# Designing an antibody Fv against yeast TFIID subunit 14

The target is transcription initiation factor TFIID subunit 14 from Saccharomyces cerevisiae.

Target sequence: SVKGSVDLEKLAFGLTKLNEDDLVGVVQMVTDNKTPEMNVTNNVEEGEFIIDLYSLPEGLLKSLWDYVKKNT

Starting Fv, numbered sequentially along each chain: VH: QVQLVQSGAEVKKPGASVKVSCKASGYTFTDFAISWVRQAPGQGIEWMGWILPYNGKTNYAQKVQGRVTMTTDRSTSTAYMDLRSLRSDDTAVYYCARFPSPTDPYKFVHSKRAVWGQGTTVTVSS VL: DVVMTQSPLSLPVTLGQPASISCRSSQSLDDSDGGPYLNWFQQRPGQSPRRLIYKISNRSSGVPDRFSGSGSGTDFTLKISRVEAEDVGFYYCMQATLLPYTFGGGTKVEIK

Structure prediction before any mutation:
């Protein structure tokens, strides 16, 4: 499915391709832009990071997609 | 703390059934697939199948297809594996395990931990 | 089904020396949807398996940096840079790219 100009399935797949160092950038980007309606889990103690992509604002989705394209 | 806690050991006769439970805690149950694997004494690990708690979809290994049913109860965050028509070669330690699910196209799941239950010994003997 | 073949089946090692375990898949894991989910598991005697490496080269939480994974296509390797006594046990590769998920036959690591 698409939200805004971003294909969520391609974004999810692209995120799985990032190495650990680049994934830190994703965590920072999501954390810095957190809003109440976003469904994000960042459980540092358990080493878990979960994003419901459909819950993210379109601007953040575009930024994440640009980041994935740049780093894959 | 993320945990998977399994039901206790079972002793069964050939032809019987066994149902092993796996109670999850410390995370959102519907975010991850639950896989079932087993390990016969002195043998390697064998994957049996998985279930997606959010929609109940399953995929079973060919070797156990037709004899296994995997289910979940979201209200108790518990997964179940029911193995029927038991044979002596079903004697094994059965584990549930939580893996990130590649089948949720709208979620990105990253985990540095695989979480395994403690194992349930099932002995099938006459 | 994707067949995962490990070698060697038994790996006696001297403490402090490196060890290397090979895993080969019967078909390429590079060209599959969902990415290259190639995992390595350790099972110490009498314990549940634990994941050491996921997605070929990423260490799971709490796994020492002496463990490393590499590979692509059909050829994957787990390395232990300096074997310690606690590393005794069985090691399994597992592909989670194509259903059904399949495990290698295991490699027994022991101190000689």
């Amino acid at each position: 499915s698409v939200k805004g100009s971003v294909d969520l399935e391609k974004l999810a797949f692209g995120l799985t391709k990032l190495n650990e160092d680049d994934l830190v950038g994703v965590v920072q980007m999501v954390t810095d832009n957190k809003t109440p309606e976003m469904n994000v889990t960042n459980n540092v103690e358990e080493g878990e990071f979960i994003i419901d992509l459909y819950s993210l604002p379109e601007g953040l989705l575009k930024s994440l997609w640009d980041y994935v394209k740049k780093n894959t | 703390q993320v945990q998977l806690v399994q039901s206790g050991a079972e002793v069964k006769k050939p032809g019987a059934s066994v149902k092993v439970s796996c109670k999850a805690s410390g995370y959102t149950f519907t975010d991850f697939a639950i896989s079932w694997v087993r390990q016969a004494p002195g043998q390697g690990i064998e994957w049996m199948g998985w279930i997606l708690p959010y929609n109940g979809k399953t995929n079973y290994a060919q070797k156990v297809q037709g004899r296994v049913t995997m289910t979940t109860d979201r209200s108790t965050s518990t997964a179940y594996m029911d193995l029927r028509s038991l044979r002596s070669d079903d004697t094994a330690v059965y584990y549930c395990a939580r893996f990130p699910s590649p089948t949720d196209p709208y979620k990105f799941v990253h985990s540095k931990r695989a979480v395994w239950g403690q194992g349930t010994t099932v002995t099938v003997s006459s | 089904d994707v067949v995962m073949t490990q070698s060697p089946l038994s790996l006696p090692v001297t403490l402090g020396q490196p060890a290397s375990i090979s895993c080969r898949s019967s078909q390429s894991l590079d060209d599959s949807d969902g990415g290259p989910y190639l995992n390595w598991f350790q099972q110490r005697p009498g314990q549940s398996p634990r994941r050491l490496i996921y997605k070929i080269s990423n260490r799971s939480s709490g796994v020492p940096d002496r463990f490393s994974g590499s590979g692509s296509g059909t050829d994957f390797t787990l390395k232990i840079s300096r074997v310690e006594a606690e590393d005794v046990g069985f090691y399994y590769c597992m592909q989670a790219t194509l259903l059904p998920y399949t495990f290698g036959g295991g490699t027994k690591v022991e101190i000689k």

All structures here, and all verdicts on whether a change helps or hurts binding, are computed rather than measured.

## The VH loops and VL CDR-L1

The first design makes the change VH D31F in CDR-H1, where the aspartate rests against target I50. The predicted effect is negative. No reliable pose emerges, so contacts cannot explain the result, though a large ring may fit poorly here.

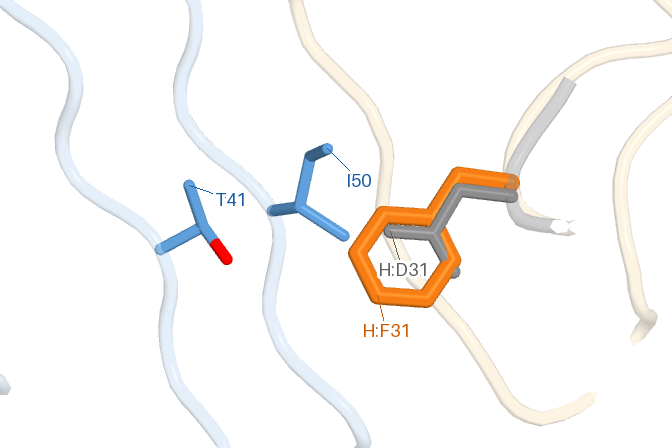
VH D31F is shown near target T41 and I50, with the old side chain in gray, the new one in orange and target residues in blue. In every panel, a dashed line is a polar contact in that particular model; the description keeps to bonds found in a majority of the models.

Next comes VH Y106S + VL G35A. In CDR-H3, Y106 lies against target S1 and L8 and makes a backbone hydrogen bond with target L53, while G35 in CDR-L1 grazes target F13. The pair comes out ahead in the prediction and becomes the baseline. VH S106 keeps the backbone bond, and VL A35 brushes target F13 and T16. The tyrosine ring seems dispensable, but neither change can be credited alone.

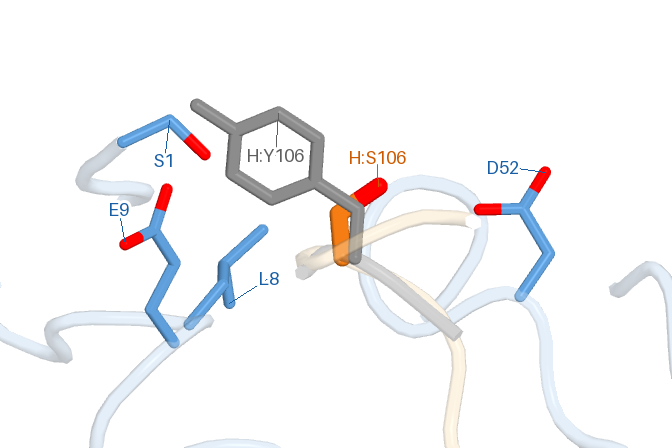
VH Y106S is shown with target S1, L8, E9 and D52.

VH N55S + VL D30V + VL S32G + VL A35P alters CDR-H2 and CDR-L1. Of the old residues, only A35 reaches the target, lightly, at F13 and T16. The set is predicted to be beneficial and is carried forward. VL P35 keeps those light contacts, VL V30 and G32 skim target K17, and VH S55 stays clear. Elsewhere, VH S111 gains packing and a hydrogen bond with target E48, and VL K55 bonds to the backbone of target L18. A reshaped CDR-L1 may seat the Fv better, although the individual effects are unresolved.

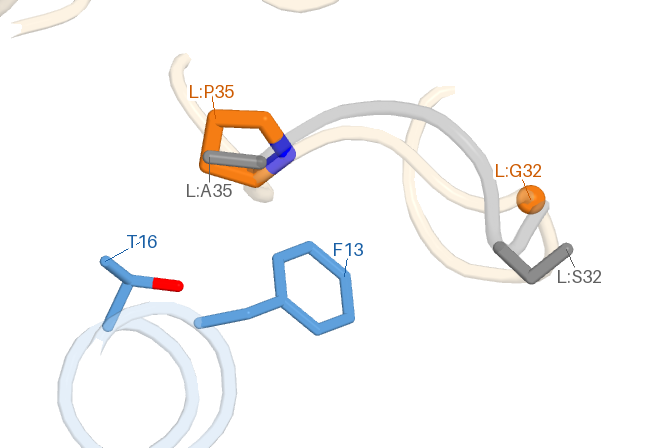
VL A35P and VL S32G appear with target F13 and T16.

In VH D31Y + VL P35K + VL Y54G + VL S61V, the changes are widely spread. D31 leans on target I50, framework residue Y54 hydrogen-bonds to target E20, P35 grazes target F13 and T16, and S61 just reaches target E46. The design falls far behind in the prediction and is dropped. With no dependable pose, the cause is unclear, though this is another setback involving an aromatic residue at VH 31.

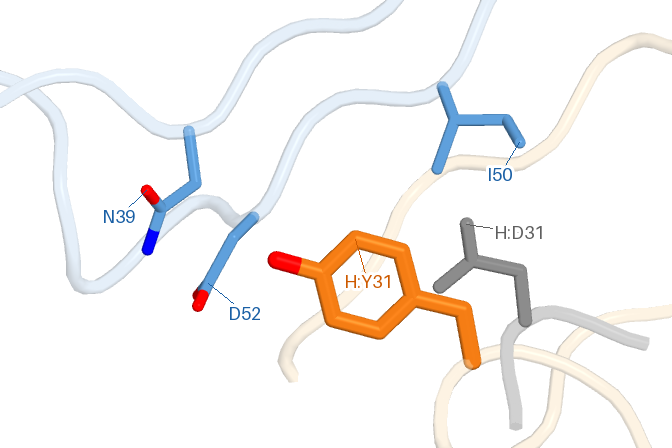
VH D31Y is shown with target N39, I50 and D52.

VL V30I + VL D33N changes residues that lightly touch target K17 and F13, respectively. The pair is predicted to be neutral, so the baseline stands. VL I30 has no lasting contact and VL N33 still grazes target F13, suggesting that these side chains contribute little.

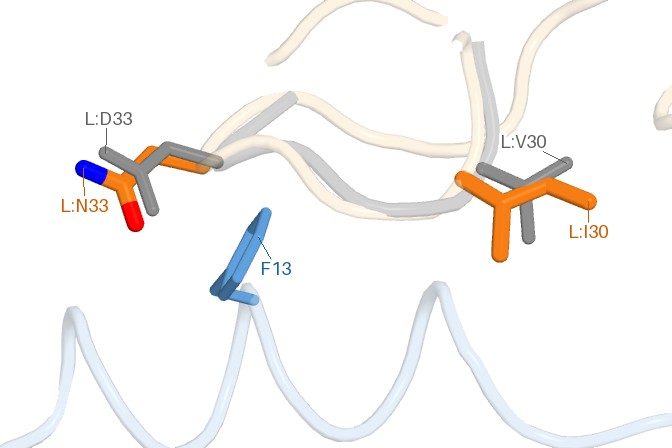
VL D33N and VL V30I appear with target F13.

## Around the target's E46 to I50 stretch

VH V109I enlarges a CDR-H3 residue that sits against target I50. It is predicted to be deleterious. The isoleucine keeps that contact and VL P35 settles onto target F13, but VL K55 loses its bond to target L18. The extra carbon may nudge an already snug interface out of place.

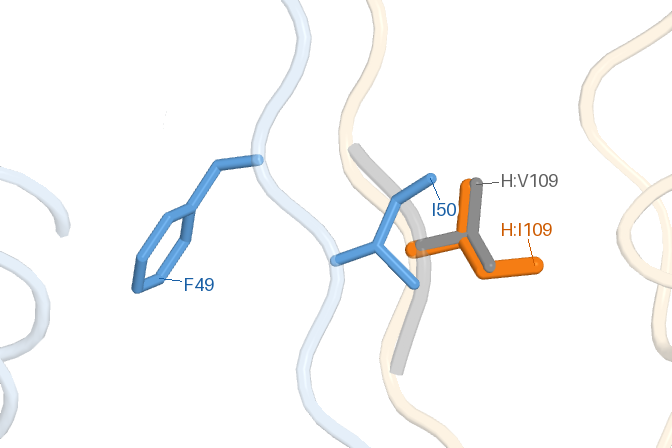
VH V109I is shown with target F49 and I50.

VH S111Q lengthens the serine that touches and hydrogen-bonds to target E48. The predicted effect is strongly negative. Glutamine only skims target G47 and E48, and VH D31 leaves target I50. The site seems to need a polar group close to the backbone, which a long amide cannot supply.

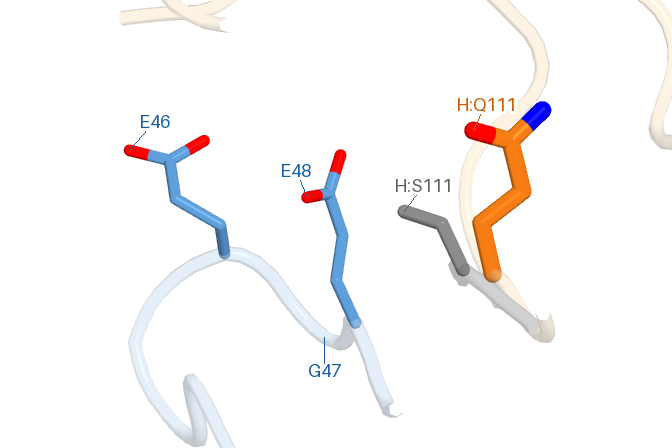
VH S111Q is shown with target E46, G47 and E48.

VH P102S + VH R113K replaces a proline with no lasting target contact and an arginine that forms a salt bridge with target E46. This design comes out far behind in the prediction. Lysine keeps the bridge and the new serine stays off the target, but VH S111 loses its hold on target E48. Either the proline's rigidity or the arginine's broader charged group may help organize the loop.

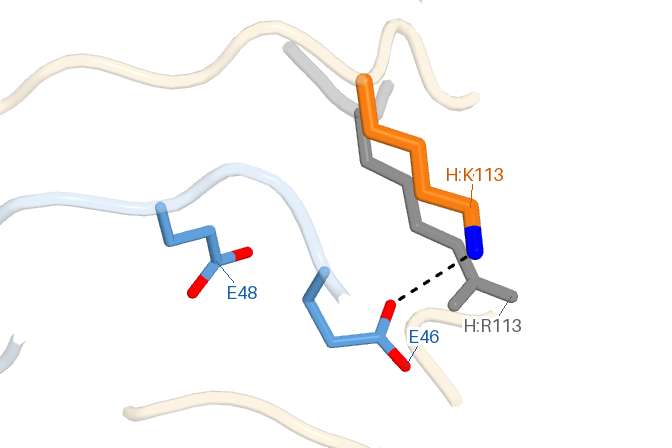
VH R113K appears with target E46 and E48.

VH F32L removes a CDR-H1 ring that lies against target I50. The change is predicted to be strongly deleterious. Leucine still meets I50, yet VL K55 loses its bond to target L18 and VL N58 leaves target E20. The ring's shape may help set the angle of the whole Fv.

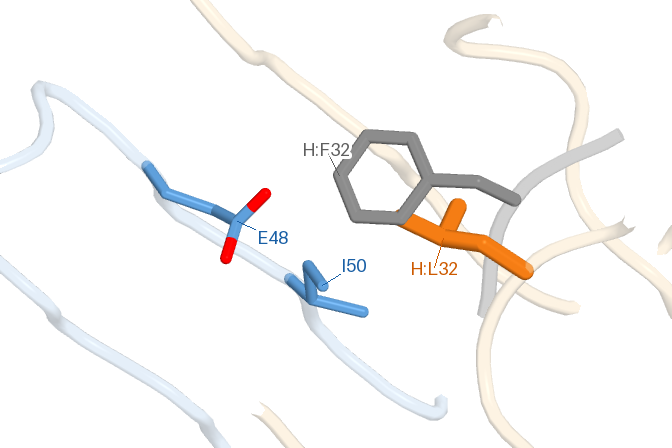
VH F32L is shown with target E48 and I50.

At the base of CDR-H3, VH R98F replaces the arginine paired with target E48. The predicted effect is large and negative. Phenylalanine finds no steady partner, and the bond from VL K55 to target L18 also goes. Losing the salt bridge is the likely cost. VL P35 gains packing on target F13, as in several other losing designs, so an added contact need not mean progress.

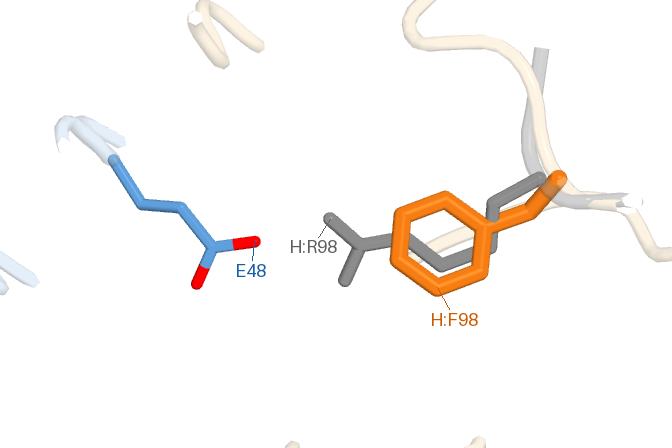
VH R98F appears with target E48.

## CDR-L1 and the CDR-H3 loop

VL D33N is now made alone, at the aspartate that grazes target F13. The prediction is essentially unchanged, and the change is not kept. Asparagine makes the same faint contact, so the charge here appears unimportant.

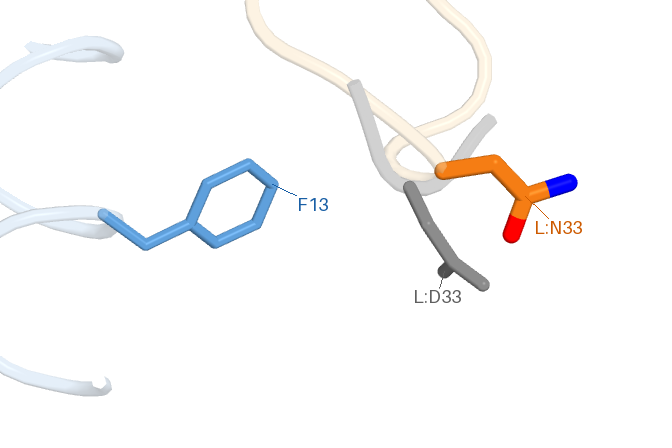
VL D33N is shown with target F13.

VH S111N puts a shorter amide than glutamine in place of the serine bonded to target E48. It lands far behind in the prediction. Asparagine only brushes target G47 and E48, while VH D31, VL K55 and VL N58 all lose contacts. A new bond from the VH V2 backbone to target E46 does not compensate. Even this amide is probably too large.

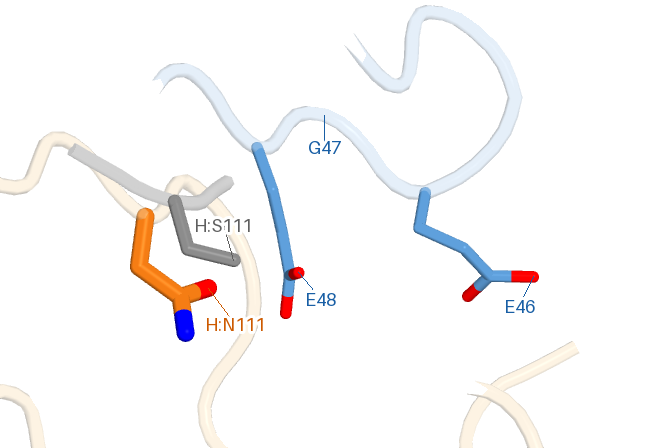
VH S111N appears with target E46, G47 and E48.

VH P100N changes a CDR-H3 proline that has no regular contact with the target. The predicted effect is positive, and this becomes the baseline. Asparagine also stays off the target, but VL P35 and P36 now rest on target T16. The benefit is probably indirect, perhaps because releasing proline's backbone constraint lets the loops settle.

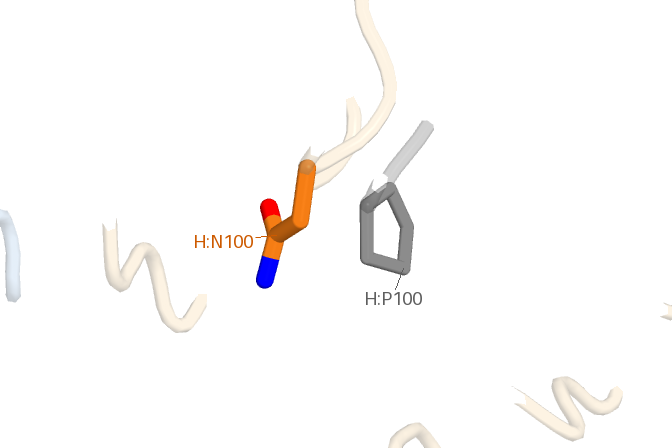
VH P100N is shown with no target residue close enough to draw.

VH S111Q returns on this baseline, where serine still hydrogen-bonds to target E48. It is predicted to be strongly deleterious. Glutamine keeps only a faint contact with target G47, and new packing of VL Y54 on target E20 does not rescue it. The preference for serine thus seems to hold across backgrounds.

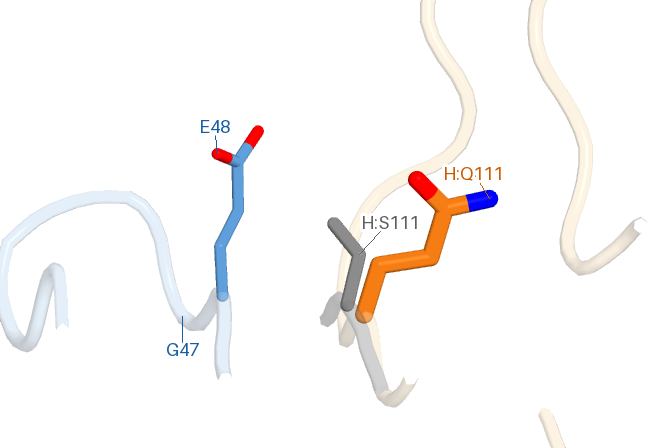
VH S111Q is shown with target G47 and E48.

## CDR-H1 and the charged residues of CDR-H3

VH Y27I replaces a CDR-H1 tyrosine that makes no sustained target contact. The design comes out behind in the prediction. Isoleucine just reaches target E48, but VH S111 loses its contacts there and VH F108 no longer packs against target I51. The ring may support the binding loops from behind.

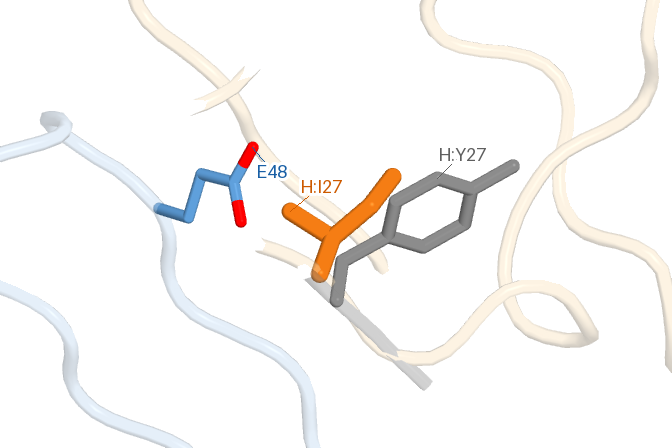
VH Y27I appears with target E48.

VH Y27W puts a larger ring at the same noncontacting position. It is predicted to be beneficial and joins the baseline. Tryptophan has no steady target contact either, so contacts do not explain the gain. Together with the isoleucine result, it suggests that a broad aromatic side chain helps brace the antibody's own structure.

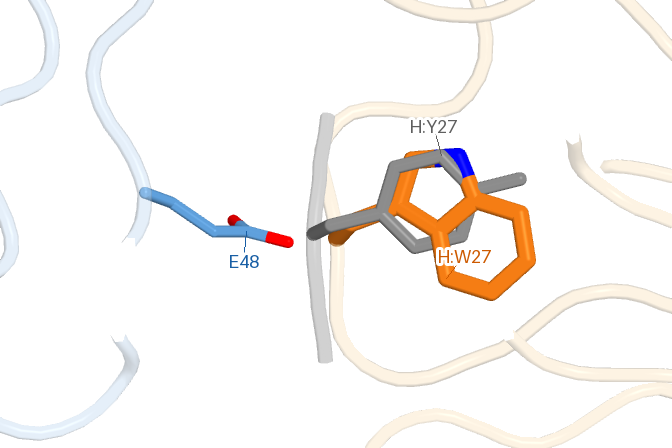
VH Y27W appears with target E48.

VH R113W replaces an arginine that by now lies against both target E46 and E48 and forms salt bridges with them. The predicted effect is strongly negative. Tryptophan hardly reaches either glutamate, and VH K107, VL V30 and VL P36 lose contacts as well. An uncharged ring probably cannot substitute for a cation at this acidic patch.

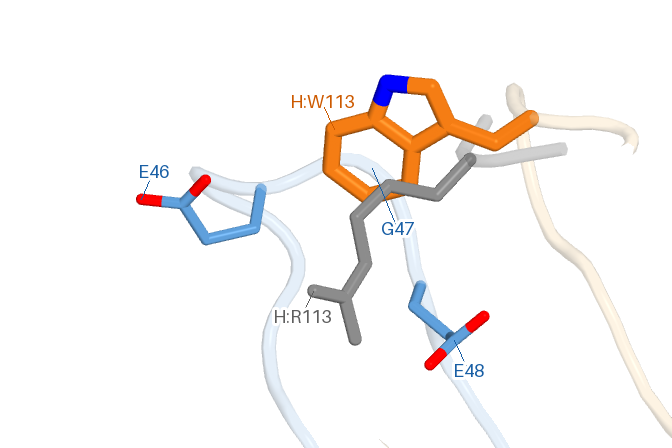
VH R113W is shown with target E46, G47 and E48.

VH D31K + VH K107A changes two residues that both rest on target I50. The pair comes out far behind in the prediction. VH K31 keeps that contact, while VH A107 only brushes target A12, I51 and L53. Target E48 loses its hydrogen bond from VH S111 and its salt bridge with VH R113. The charge reversal, the lost lysine packing or both may be responsible.

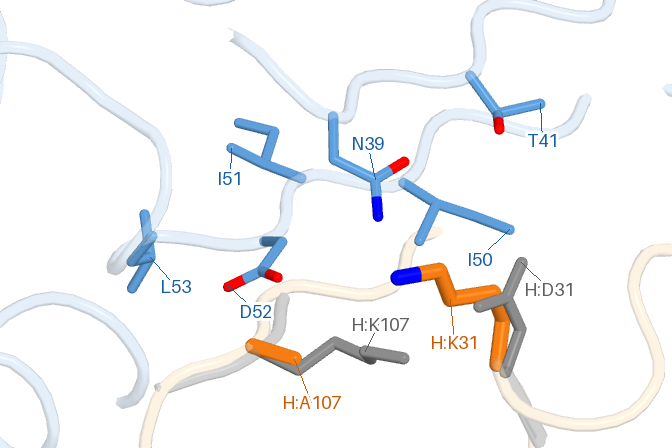
VH K107A and VH D31K appear with target N39, T41, I50, I51, D52 and L53.

## The interface as a whole

The best design carries VH Y27W + N55S + P100N + Y106S and VL D30V + S32G + G35P. It comes out far ahead of the start in the prediction, with a confidently modelled interface.

Its sequence is: VH: QVQLVQSGAEVKKPGASVKVSCKASGWTFTDFAISWVRQAPGQGIEWMGWILPYSGKTNYAQKVQGRVTMTTDRSTSTAYMDLRSLRSDDTAVYYCARFNSPTDPSKFVHSKRAVWGQGTTVTVSS VL: DVVMTQSPLSLPVTLGQPASISCRSSQSLVDGDGPPYLNWFQQRPGQSPRRLIYKISNRSSGVPDRFSGSGSGTDFTLKISRVEAEDVGFYYCMQATLLPYTFGGGTKVEIK

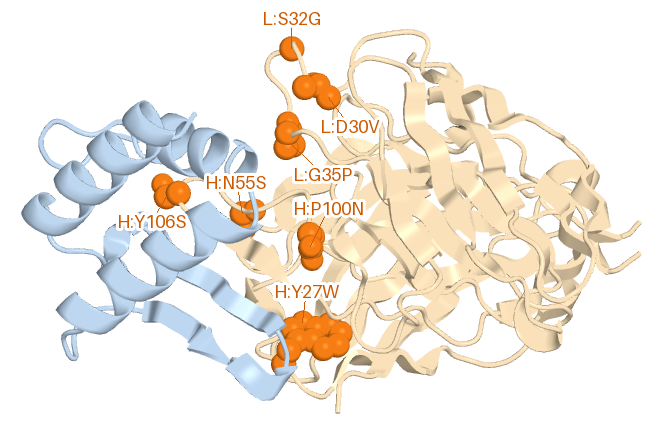
The whole final complex is shown with the target in pale blue, the binder in pale orange and the side chains that differ from the start as orange spheres.

The predictions favor a CDR-H3 that runs along the target's strand, with VH 106, 108, 110 and 112 making backbone hydrogen bonds to target L53, I51, F49 and G47. Serine suffices at VH 106. VH F108 covers target L15, T16, L23 and F49, and VH H110 hydrogen-bonds to target E20, although neither position is varied here.

At target E46 and E48, the predictions favor arginines at VH 98 and 113 and a small hydroxyl side chain at VH 111. Around target I50, they favor keeping VH D31, the aromatic F32 and the compact V109, and possibly K107. Tryptophan at VH 27 and asparagine at VH 100 appear to help indirectly. VL adds a flank, with P35, P36 and Y37 against target T16 and K55 bonded to the nearby target backbone.

The changes to avoid, by these predictions, are aromatic residues at VH 31 or in place of either arginine, amides at VH 111, aliphatic replacements for the rings at VH 27 and 32, and extra bulk at VH 109.